The target is a chemoreceptor zinc-binding domain-containing protein from Thiomonas, and the sequence shown may be just one domain of it.

Target sequence: MELNFFSATNAHKAWKKRLHDCVSGACSTLDPDTIALDNRCDLGKWLYRILESRPALSTDTQRLFTRLFEEHAAFHRVAADVARQALANQRQEALQQLQGGGEYARISNQVIGTLGELYLKRREFGMD

The site centres on a helix carrying target Y48, R49, L51 and E52, and the loop that follows with S53 and R54. Target F69 contributes from another helix, and N39 and R40 from an earlier loop.

The binder is an antibody Fv. Its residues are marked heavy or light and numbered sequentially along each chain.

Starting design: VH: QITLKESGPTLVKPTQTLTLTCTVSGFSLTDYAVHWIRQPPGKALEWLGVILWIGILRYNAAFMSRLTITKDNSKNQVVLTMNNMDPVDTATYYCARLGDEGDQFAYWGQGTLVTVSS VL: DIQMTQSPSSLSASVGDRVTITCKASQDISDDLAWYQQKPGKAPKLLIYDASNRYTGVPDRFSGSGYGTDFTFTISSLQPEDIATYFCQQNYLGIATFGQGTKLEIK

Predicted complex (target, then binder):
């Protein structure tokens, strides 16, 4: 069970800029169907591996993994929706999701927050 | 020794519900996910879905409306239910588990051929 | 979703021949690719994981290579017992995509 928490957090924070650039017309490399996949990024791969075979974890830590798994899947769906809106020239709708109080901002903050909580429990799954 | 074995009816009429049971040995369902995969005769394998060890489900979107996967950890059984069967659903159905070294299906049941016909 | 395109669809070769099968992914999957052997009436058997690693107990004549979108599976010296269908699989957890297979026959 190997995850670089800082790299995973930074990769997910970087999505906001990518989506903003897409809304501003710099969408040349984004594919919403690929963005929607929650099993291709390092965090997603790590979560699926943990949920494929149980590590020795406390009940509280298991709940954090379950929460993160669901939040991360929702993050990818919402990010894909923003990209689809940008590609369909629905700029105002896309920007509303990205700004404070928007759905992308909400789910992004939940993922990053839950990652932080898991980092504090990292000794339970053999890190540091 | 890790084993998986599928059991259930081999003949189903169109519109009926298929129920298949995967019985596992050599590992616990509280520790490992189990996947369902099918193969129509002469065609590629199709992933159907998974029940993760904690009980979370994921389904292939193409089958999602007709599939239910459940398990009984104490009986070492994973159950696939597929509604409204059609002749195109004729296939060999497998349950499978990932290996510990990677994210690939290292352990497969022998498979059971389910024929859907009048 | 990611599509896996495998070639050739069928292949005839003689015992002792070097056999090569290719698999192409519709997107970059780094090395997240597996190769399976399936004999008639049997479940698939994992041969290669992470593009190039032989699974436990797999003979040395089986090998894999590739990264990104283009992958190759090789049997260095074909044996009579290698009659089977071989297929690749993109191995992202929770959504698996399989190639349609290469049927290998021995002349």
């Amino acid at each position: 069970m190997e995850l670089n928490f800082f790299s995973a957090t930074n990769a997910h924070k970087a999505w906001k800029k990518r989506l903003h650039d897409c809304v501003s017309g710099a969408c040349s490399t984004l594919d919403p169907d690929t963005i929607a996949l929650d099993n291709r990024c390092d965090l997603g791969k790590w979560l699926y591996r943990i949920l494929e075979s149980r590590p020795a974890l406390s009940t509280d830590t298991q709940r954090l993994f379950t929460r993160l798994f669901e939040e991360h899947a929702a993050f990818h769906r919402v990010a894909a929706d923003v990209a689809r809106q940008a590609l369909a020239n629905q700029r105002q709708e896309a920007l509303q999701q990205l700004q404070g109080g928007g759905e992308y901002a909400r789910i992004s903050n939940q993922v990053i927050g839950t990652l932080g909580e898991l980092y504090l429990k990292r000794r339970e799954f053999g890190m540091d | 020794q890790i084993t998986l074995k599928e059991s259930g009816p081999t003949l189903v009429k169109p519109t009926q519900t298929l129920t298949l049971t995967c019985t596992v040995s050599g590992f616990s369902l509280t520790d490992y996910a189990v996947h369902w995969i099918r193969q129509p005769p002469g065609k590629a394998l199709e992933w159907l879905g998974v029940i993760l060890w904690i009980g979370i489900l994921r389904y292939n979107a193409a089958f999602m409306s007709r599939l239910t996967i459940t398990k009984d950890n104490s009986k070492n059984q994973v159950v696939l239910t597929m509604n409204n069967m059609d002749p195109v659903d004729t296939a060999t159905y497998y349950c499978a588990r990932l290996g510990d070294e990677g994210d690939q299906f290292a352990y497969w049941g022998q498979g059971t051929l389910v024929t859907v016909s009048s | 979703d990611i599509q896996m395109t495998q070639s050739p669809s069928s292949l005839s070769a003689s015992v002792g021949d070097r056999v090569t099968i290719t698999c192409k992914a519709s997107q970059d999957i780094s090395d997240d690719l597996a190769w399976y052997q399936q004999k008639p009436g049997k479940a698939p058997k994992l041969l290669i994981y992470d593009a190039s690693n032989r699974y436990t107990g797999v003979p040395d004549r089986f090998s894999g290579s590739g990264y990104g979108t283009d992958f190759t599976f090789t049997i260095s010296s074909l044996q009579p017992e290698d009659i089977a269908t071989y297929f690749c699989q993109q191995n992202y957890l929770g959504i698996a995509t399989f190639g349609q297979g290469t049927k290998l026959e021995i002349k």

Each mutant is made from the working design, the best so far, and compared with it. All structures and outcomes come from computational prediction, and none is measured.

Is the heavy Y32F mutant predicted to outperform the starting design?

No, it underperforms. Heavy Y32, in CDR-H1, rests against target S53. Phenylalanine keeps the ring but lacks the hydroxyl, which suggests that this polar group helps in the present setting. The contacts do not show how, and the mutant cannot be placed reliably on the target.

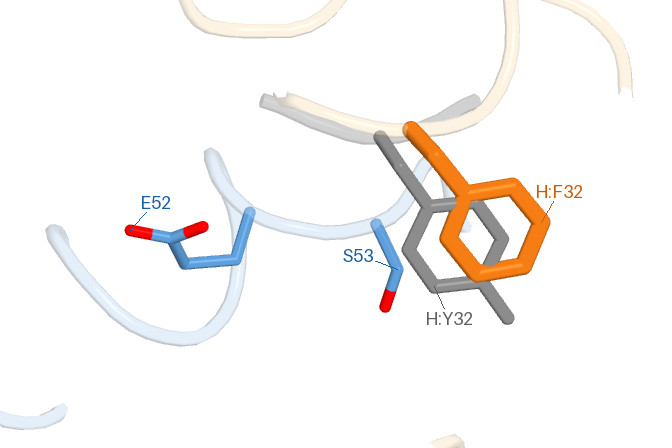
Heavy Y32F beside target E52 and S53, with the old side chain in gray, the new one in orange and target residues in blue. Only one of the repeated predictions is pictured each time, with dashes for its possible hydrogen bonds; the discussion ignores those that don't recur across predictions.

What is the expected binding outcome of heavy L52Y and W53F with light L93F?

Binding is probably much diminished. In CDR-H2, heavy L52 lies against target L51 and F69, while heavy W53 hydrogen-bonds to the backbone of target I50 and L51 and covers L51 through R54 and Q62. Light L93, in CDR-L3, touches target Y48, R49 and E52. No dependable complex emerges for the mutant. Bulky rings in place of the leucines could crowd the site, and the smaller ring at heavy 53 could leave a gap, but these effects cannot be separated here.

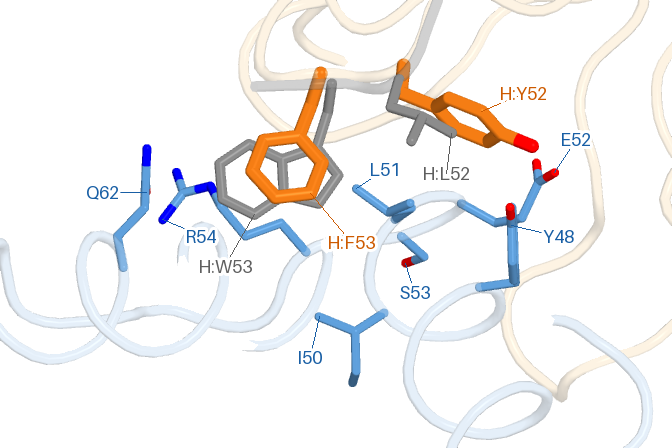
Heavy W53F and L52Y with target Y48, I50 through R54, and Q62.

Is predicted binding lost with light L93S?

Yes, it declines, and the mutant's position becomes uncertain. Leucine offers a nonpolar surface to target Y48, R49 and E52, and even charged residues have carbon stems that can pack against it. Serine is probably too short and polar to do the same.

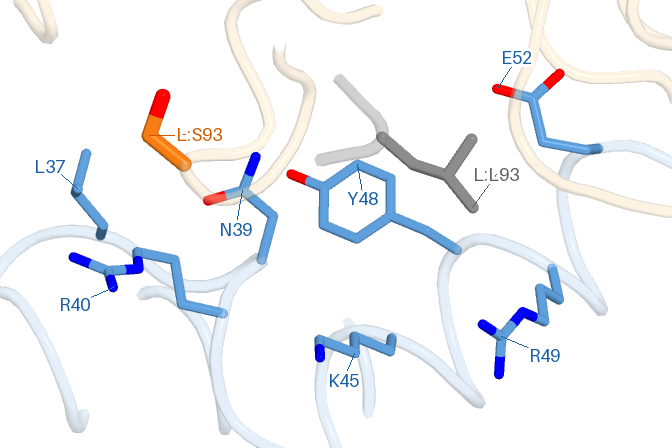
Light L93S, overlaid on the earlier design's pose, near target Y48, R49 and E52.

How does predicted binding shift, if at all, with heavy D31M plus light S30D and L93G?

It shifts sharply downward. Heavy D31, in CDR-H1, holds target R54 through packing, a backbone hydrogen bond and a salt bridge, while light S30, in CDR-L1, only grazes target K45. Methionine cannot form that salt bridge, and glycine leaves light 93 with no side chain to pack. Either loss could matter, but the changes come together and yield no trustworthy structure.

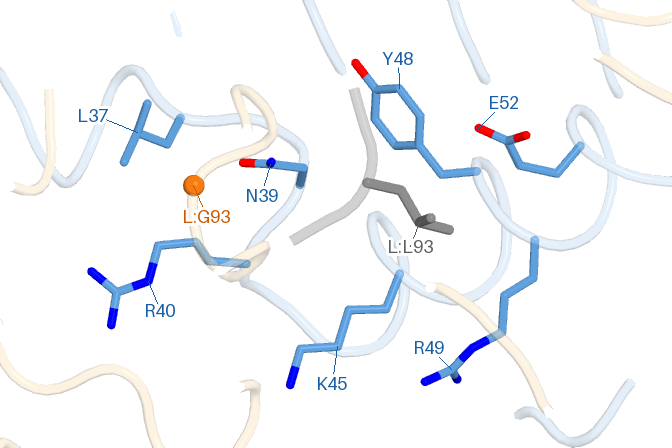
Light L93G, overlaid on the earlier design's pose, near target K45, Y48, R49 and E52.

Is modelled binding preserved with heavy R58I and light L93I?

No, it is greatly reduced, and the new contacts are unresolved. Heavy R58, in CDR-H2, lies against target F69. Isoleucine lacks arginine's reach, and at light 93 it branches closer to the backbone than leucine does. Poor shape fit at either position is a possible cause.

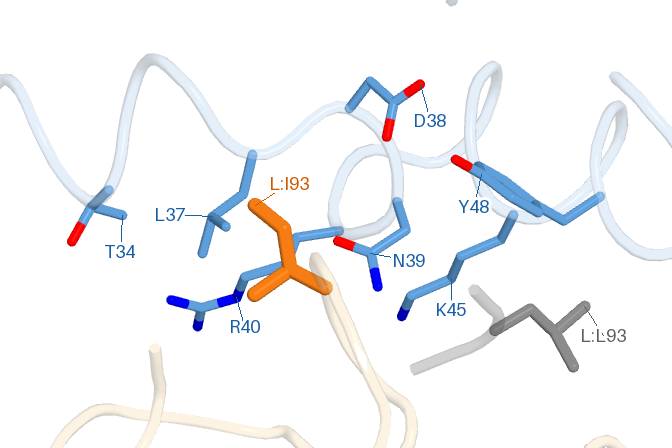
Light L93I, overlaid on the earlier design's pose, near target N39, R40, K45 and Y48.

Is the mutant with light Y92F and L93Y predicted to outperform the working design?

Yes, it does, and both changes are carried forward. Before, light Y92 packs against target N39, R40 and K45, and light L93 against Y48, R49 and E52. Afterwards the neighbours roughly trade partners: light F92 meets target E52, while light Y93 lies against N39 and K45 and makes a backbone hydrogen bond to N39. The aromatic pair seems to seat CDR-L3 better, though neither change can be credited alone.

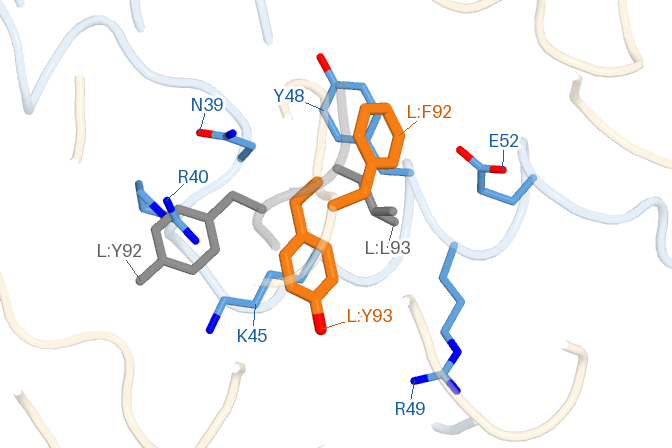
Light Y92F and L93Y with target N39, R40, K45, Y48, R49 and E52.

What is heavy T30E expected to do to binding?

It probably leaves binding unchanged, and threonine stays. In the working design this CDR-H1 residue only brushes target R54, and so does glutamate. A negative charge near an arginine does not guarantee a salt bridge.

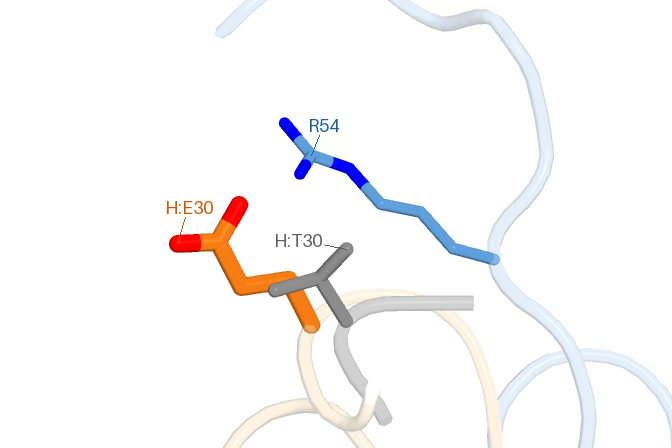
Heavy T30E beside target R54.

Do heavy R58Y and E101W cost any predicted binding?

Yes, it falls steeply, and no clear bound arrangement remains. Heavy R58 now hydrogen-bonds to target Y48 as well as touching F69, a double role that a rigid tyrosine may not fill. Heavy E101, in CDR-H3, has no consistent target contact, but a large tryptophan could disturb its loop, so either change may be responsible.

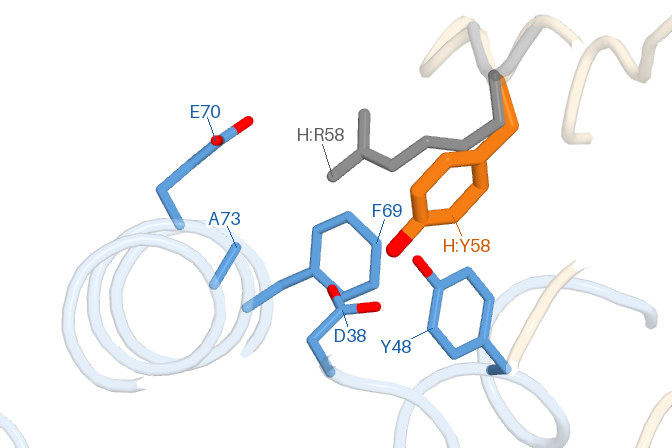
Heavy R58Y, overlaid on the earlier design's pose, near target Y48, F69 and E70.

Does the heavy A33S mutant preserve predicted binding?

No, it is much reduced. Heavy A33, in CDR-H1, sits against target E52, and their backbones share a hydrogen bond. Serine adds only a hydroxyl, yet the mutant has no reliable placement. Such close contact may leave no room for that group, or bury it without a partner.

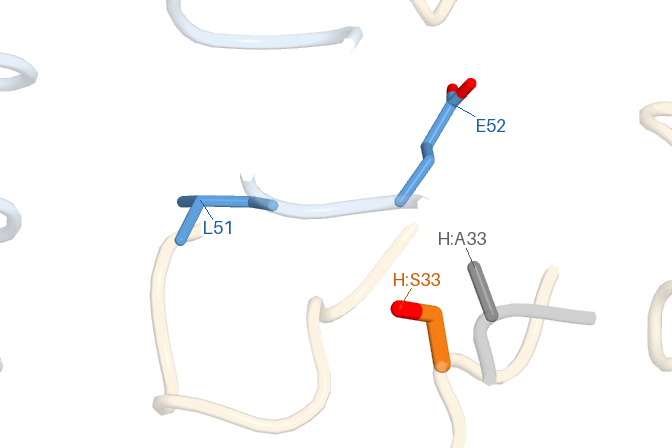
Heavy A33S beside target L51 and E52.

Is heavy W53F alone predicted to bind better than the working design?

No, it is predicted to bind far worse. Tryptophan spreads across target L51 through R54 and Q62 and hydrogen-bonds to the backbone of I50 and L51. Phenylalanine has less surface and no ring NH to donate a hydrogen bond. These losses plausibly explain the drop, although the mutant's own contacts are uncertain.

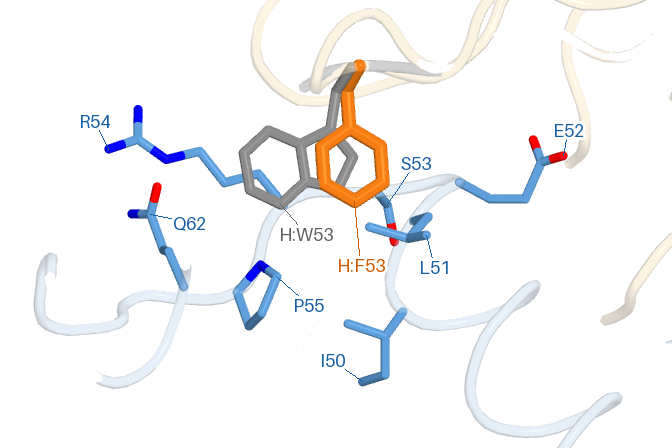
Heavy W53F, overlaid on the earlier design's pose, with target I50 through P55 and Q62.

What binding outcome is expected from heavy Y32F, L98P and D103E?

Binding probably improves, and all three join the working design. Heavy F32 still touches target S53. In CDR-H3, heavy P98 keeps leucine's contact with target E52, while heavy E103 gives up aspartate's packing and salt bridge with R49. Elsewhere, light D50 gains a salt bridge to target R49, and heavy D100 a backbone hydrogen bond to S53. Proline's restricted backbone may help reshape the loop, but the gain belongs to the set. Heavy Y32F, unfavorable alone in the starting design, is acceptable in this company.

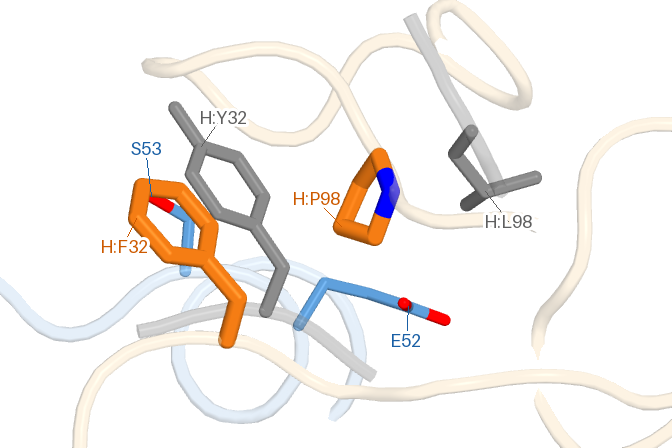
Heavy Y32F and L98P beside target E52 and S53.

Is modelled binding lost with heavy L57A?

No, it improves, and the change is kept. Neither leucine nor alanine at this CDR-H2 position makes steady contact with the target. Nearby, however, heavy L52 and I54 gain packing against target F69, and heavy I56 against E70, while light D32 loses its salt bridge to target K45. The smaller side chain may act indirectly, letting CDR-H2 settle against the helix.

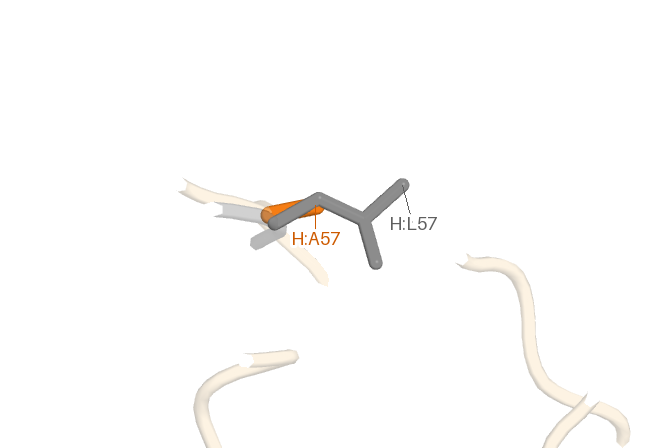
Heavy L57A, with no target residue close enough to be drawn.

Which way, if any, does heavy L52Q move predicted binding?

It moves it far downward. Leucine fits against target Y48, L51 and F69, whereas glutamine retains only L51. Its polar amide probably suits this hydrophobic patch poorly. Contacts with target R54 also rearrange: heavy T30 loses its hydrogen bond, and heavy D31 loses its salt bridge and exchanges one backbone hydrogen bond for another. New packing of heavy F32 on target R54 and heavy I54 on target F65 evidently does not compensate.

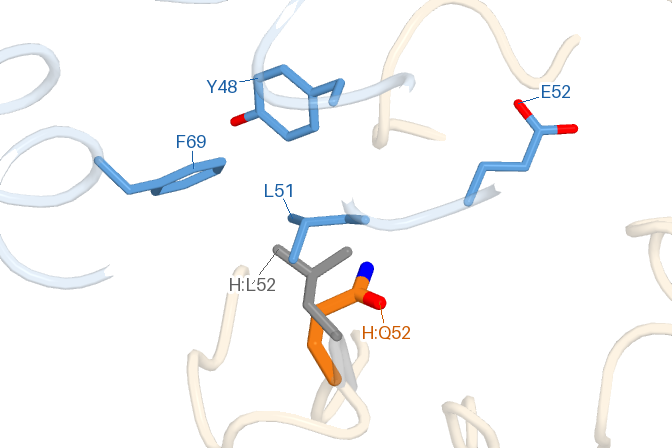
Heavy L52Q with target Y48, L51, E52 and F69.

Is predicted binding preserved with light D32S?

Yes, it is essentially preserved, and the working design keeps aspartate. This CDR-L1 residue now forms a salt bridge with target R49, which serine replaces with a hydrogen bond. A neutral polar partner seems sufficient, perhaps because light D50 also offers that arginine a negative charge.

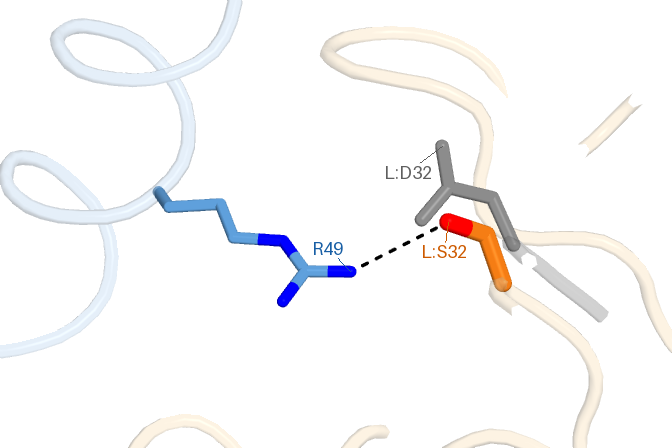
Light D32S beside target R49.

Is the mutant with heavy T30D and I54L expected to outperform the working design?

No, it underperforms, and neither change is kept. Heavy D30 retains threonine's backbone hydrogen bond to target R54. In CDR-H2, heavy I54 touches target L51 and F69, whereas leucine touches L51 and T66. The salt bridge between light D32 and target R49 also disappears. Reduced coverage of target F69 is a plausible cause, but neither change is isolated.

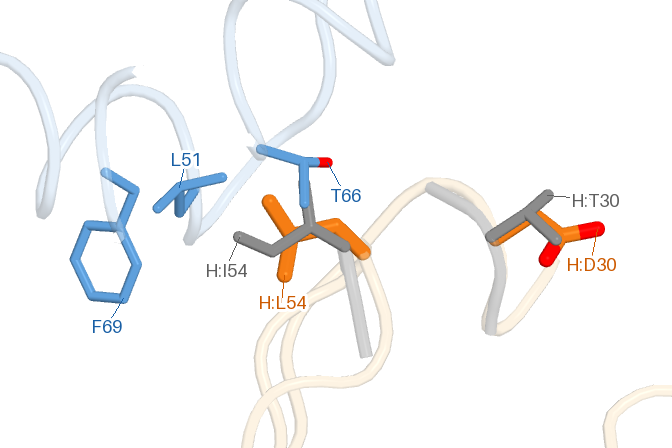
Heavy I54L and T30D, with target L51, T66 and F69 drawn.

The best design overall carries heavy Y32F, L57A, L98P and D103E with light Y92F and L93Y. It is predicted to bind far better than the start, and its interface is modelled with confidence.

Final design: VH: QITLKESGPTLVKPTQTLTLTCTVSGFSLTDFAVHWIRQPPGKALEWLGVILWIGIARYNAAFMSRLTITKDNSKNQVVLTMNNMDPVDTATYYCARPGDEGEQFAYWGQGTLVTVSS VL: DIQMTQSPSSLSASVGDRVTITCKASQDISDDLAWYQQKPGKAPKLLIYDASNRYTGVPDRFSGSGYGTDFTFTISSLQPEDIATYFCQQNFYGIATFGQGTKLEIK

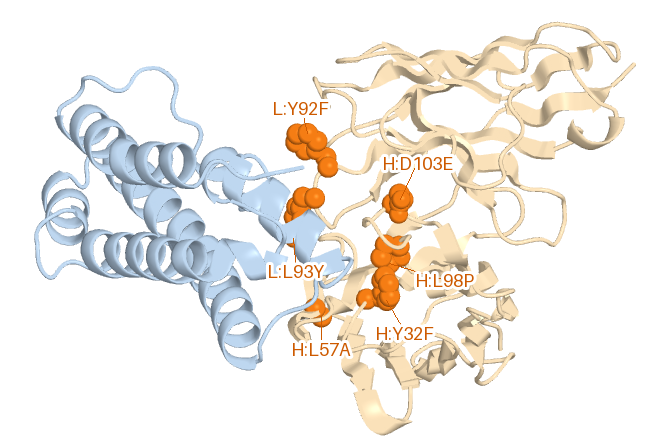
The whole final complex, with the target in pale blue, the binder in pale orange and side chains that differ from the start as orange spheres.

The predictions favor a binder whose CDR-H2 covers the hydrophobic patch of target Y48, L51 and F69 and grips the adjoining backbone. Tryptophan at heavy 53 and leucine at heavy 52 have the clearest support. Heavy I54, I56 and R58 complete the cover, apparently helped by a small residue at heavy 57.

Target E52 is best met by a small, nonpolar heavy A33, with heavy P98 alongside and hydrogen bonds from heavy H35 and Q104. The target's arginines take acidic or polar partners: heavy D31 for R54, and light D50 and D32 for R49, with serine about as good at light 32. Aromatic light F92 and Y93 are favored as a pair, and in the final complex they cover target N39, R40 and Y48. Heavy F32, P98 and E103 are likewise supported only as a group.

The predictions argue against a smaller ring at heavy 53, a polar amide at heavy 52, an added hydroxyl at heavy 33 and a short polar side chain at light 93. Replacing heavy D31, I54 or R58 also looks risky, though that evidence comes only from combined changes.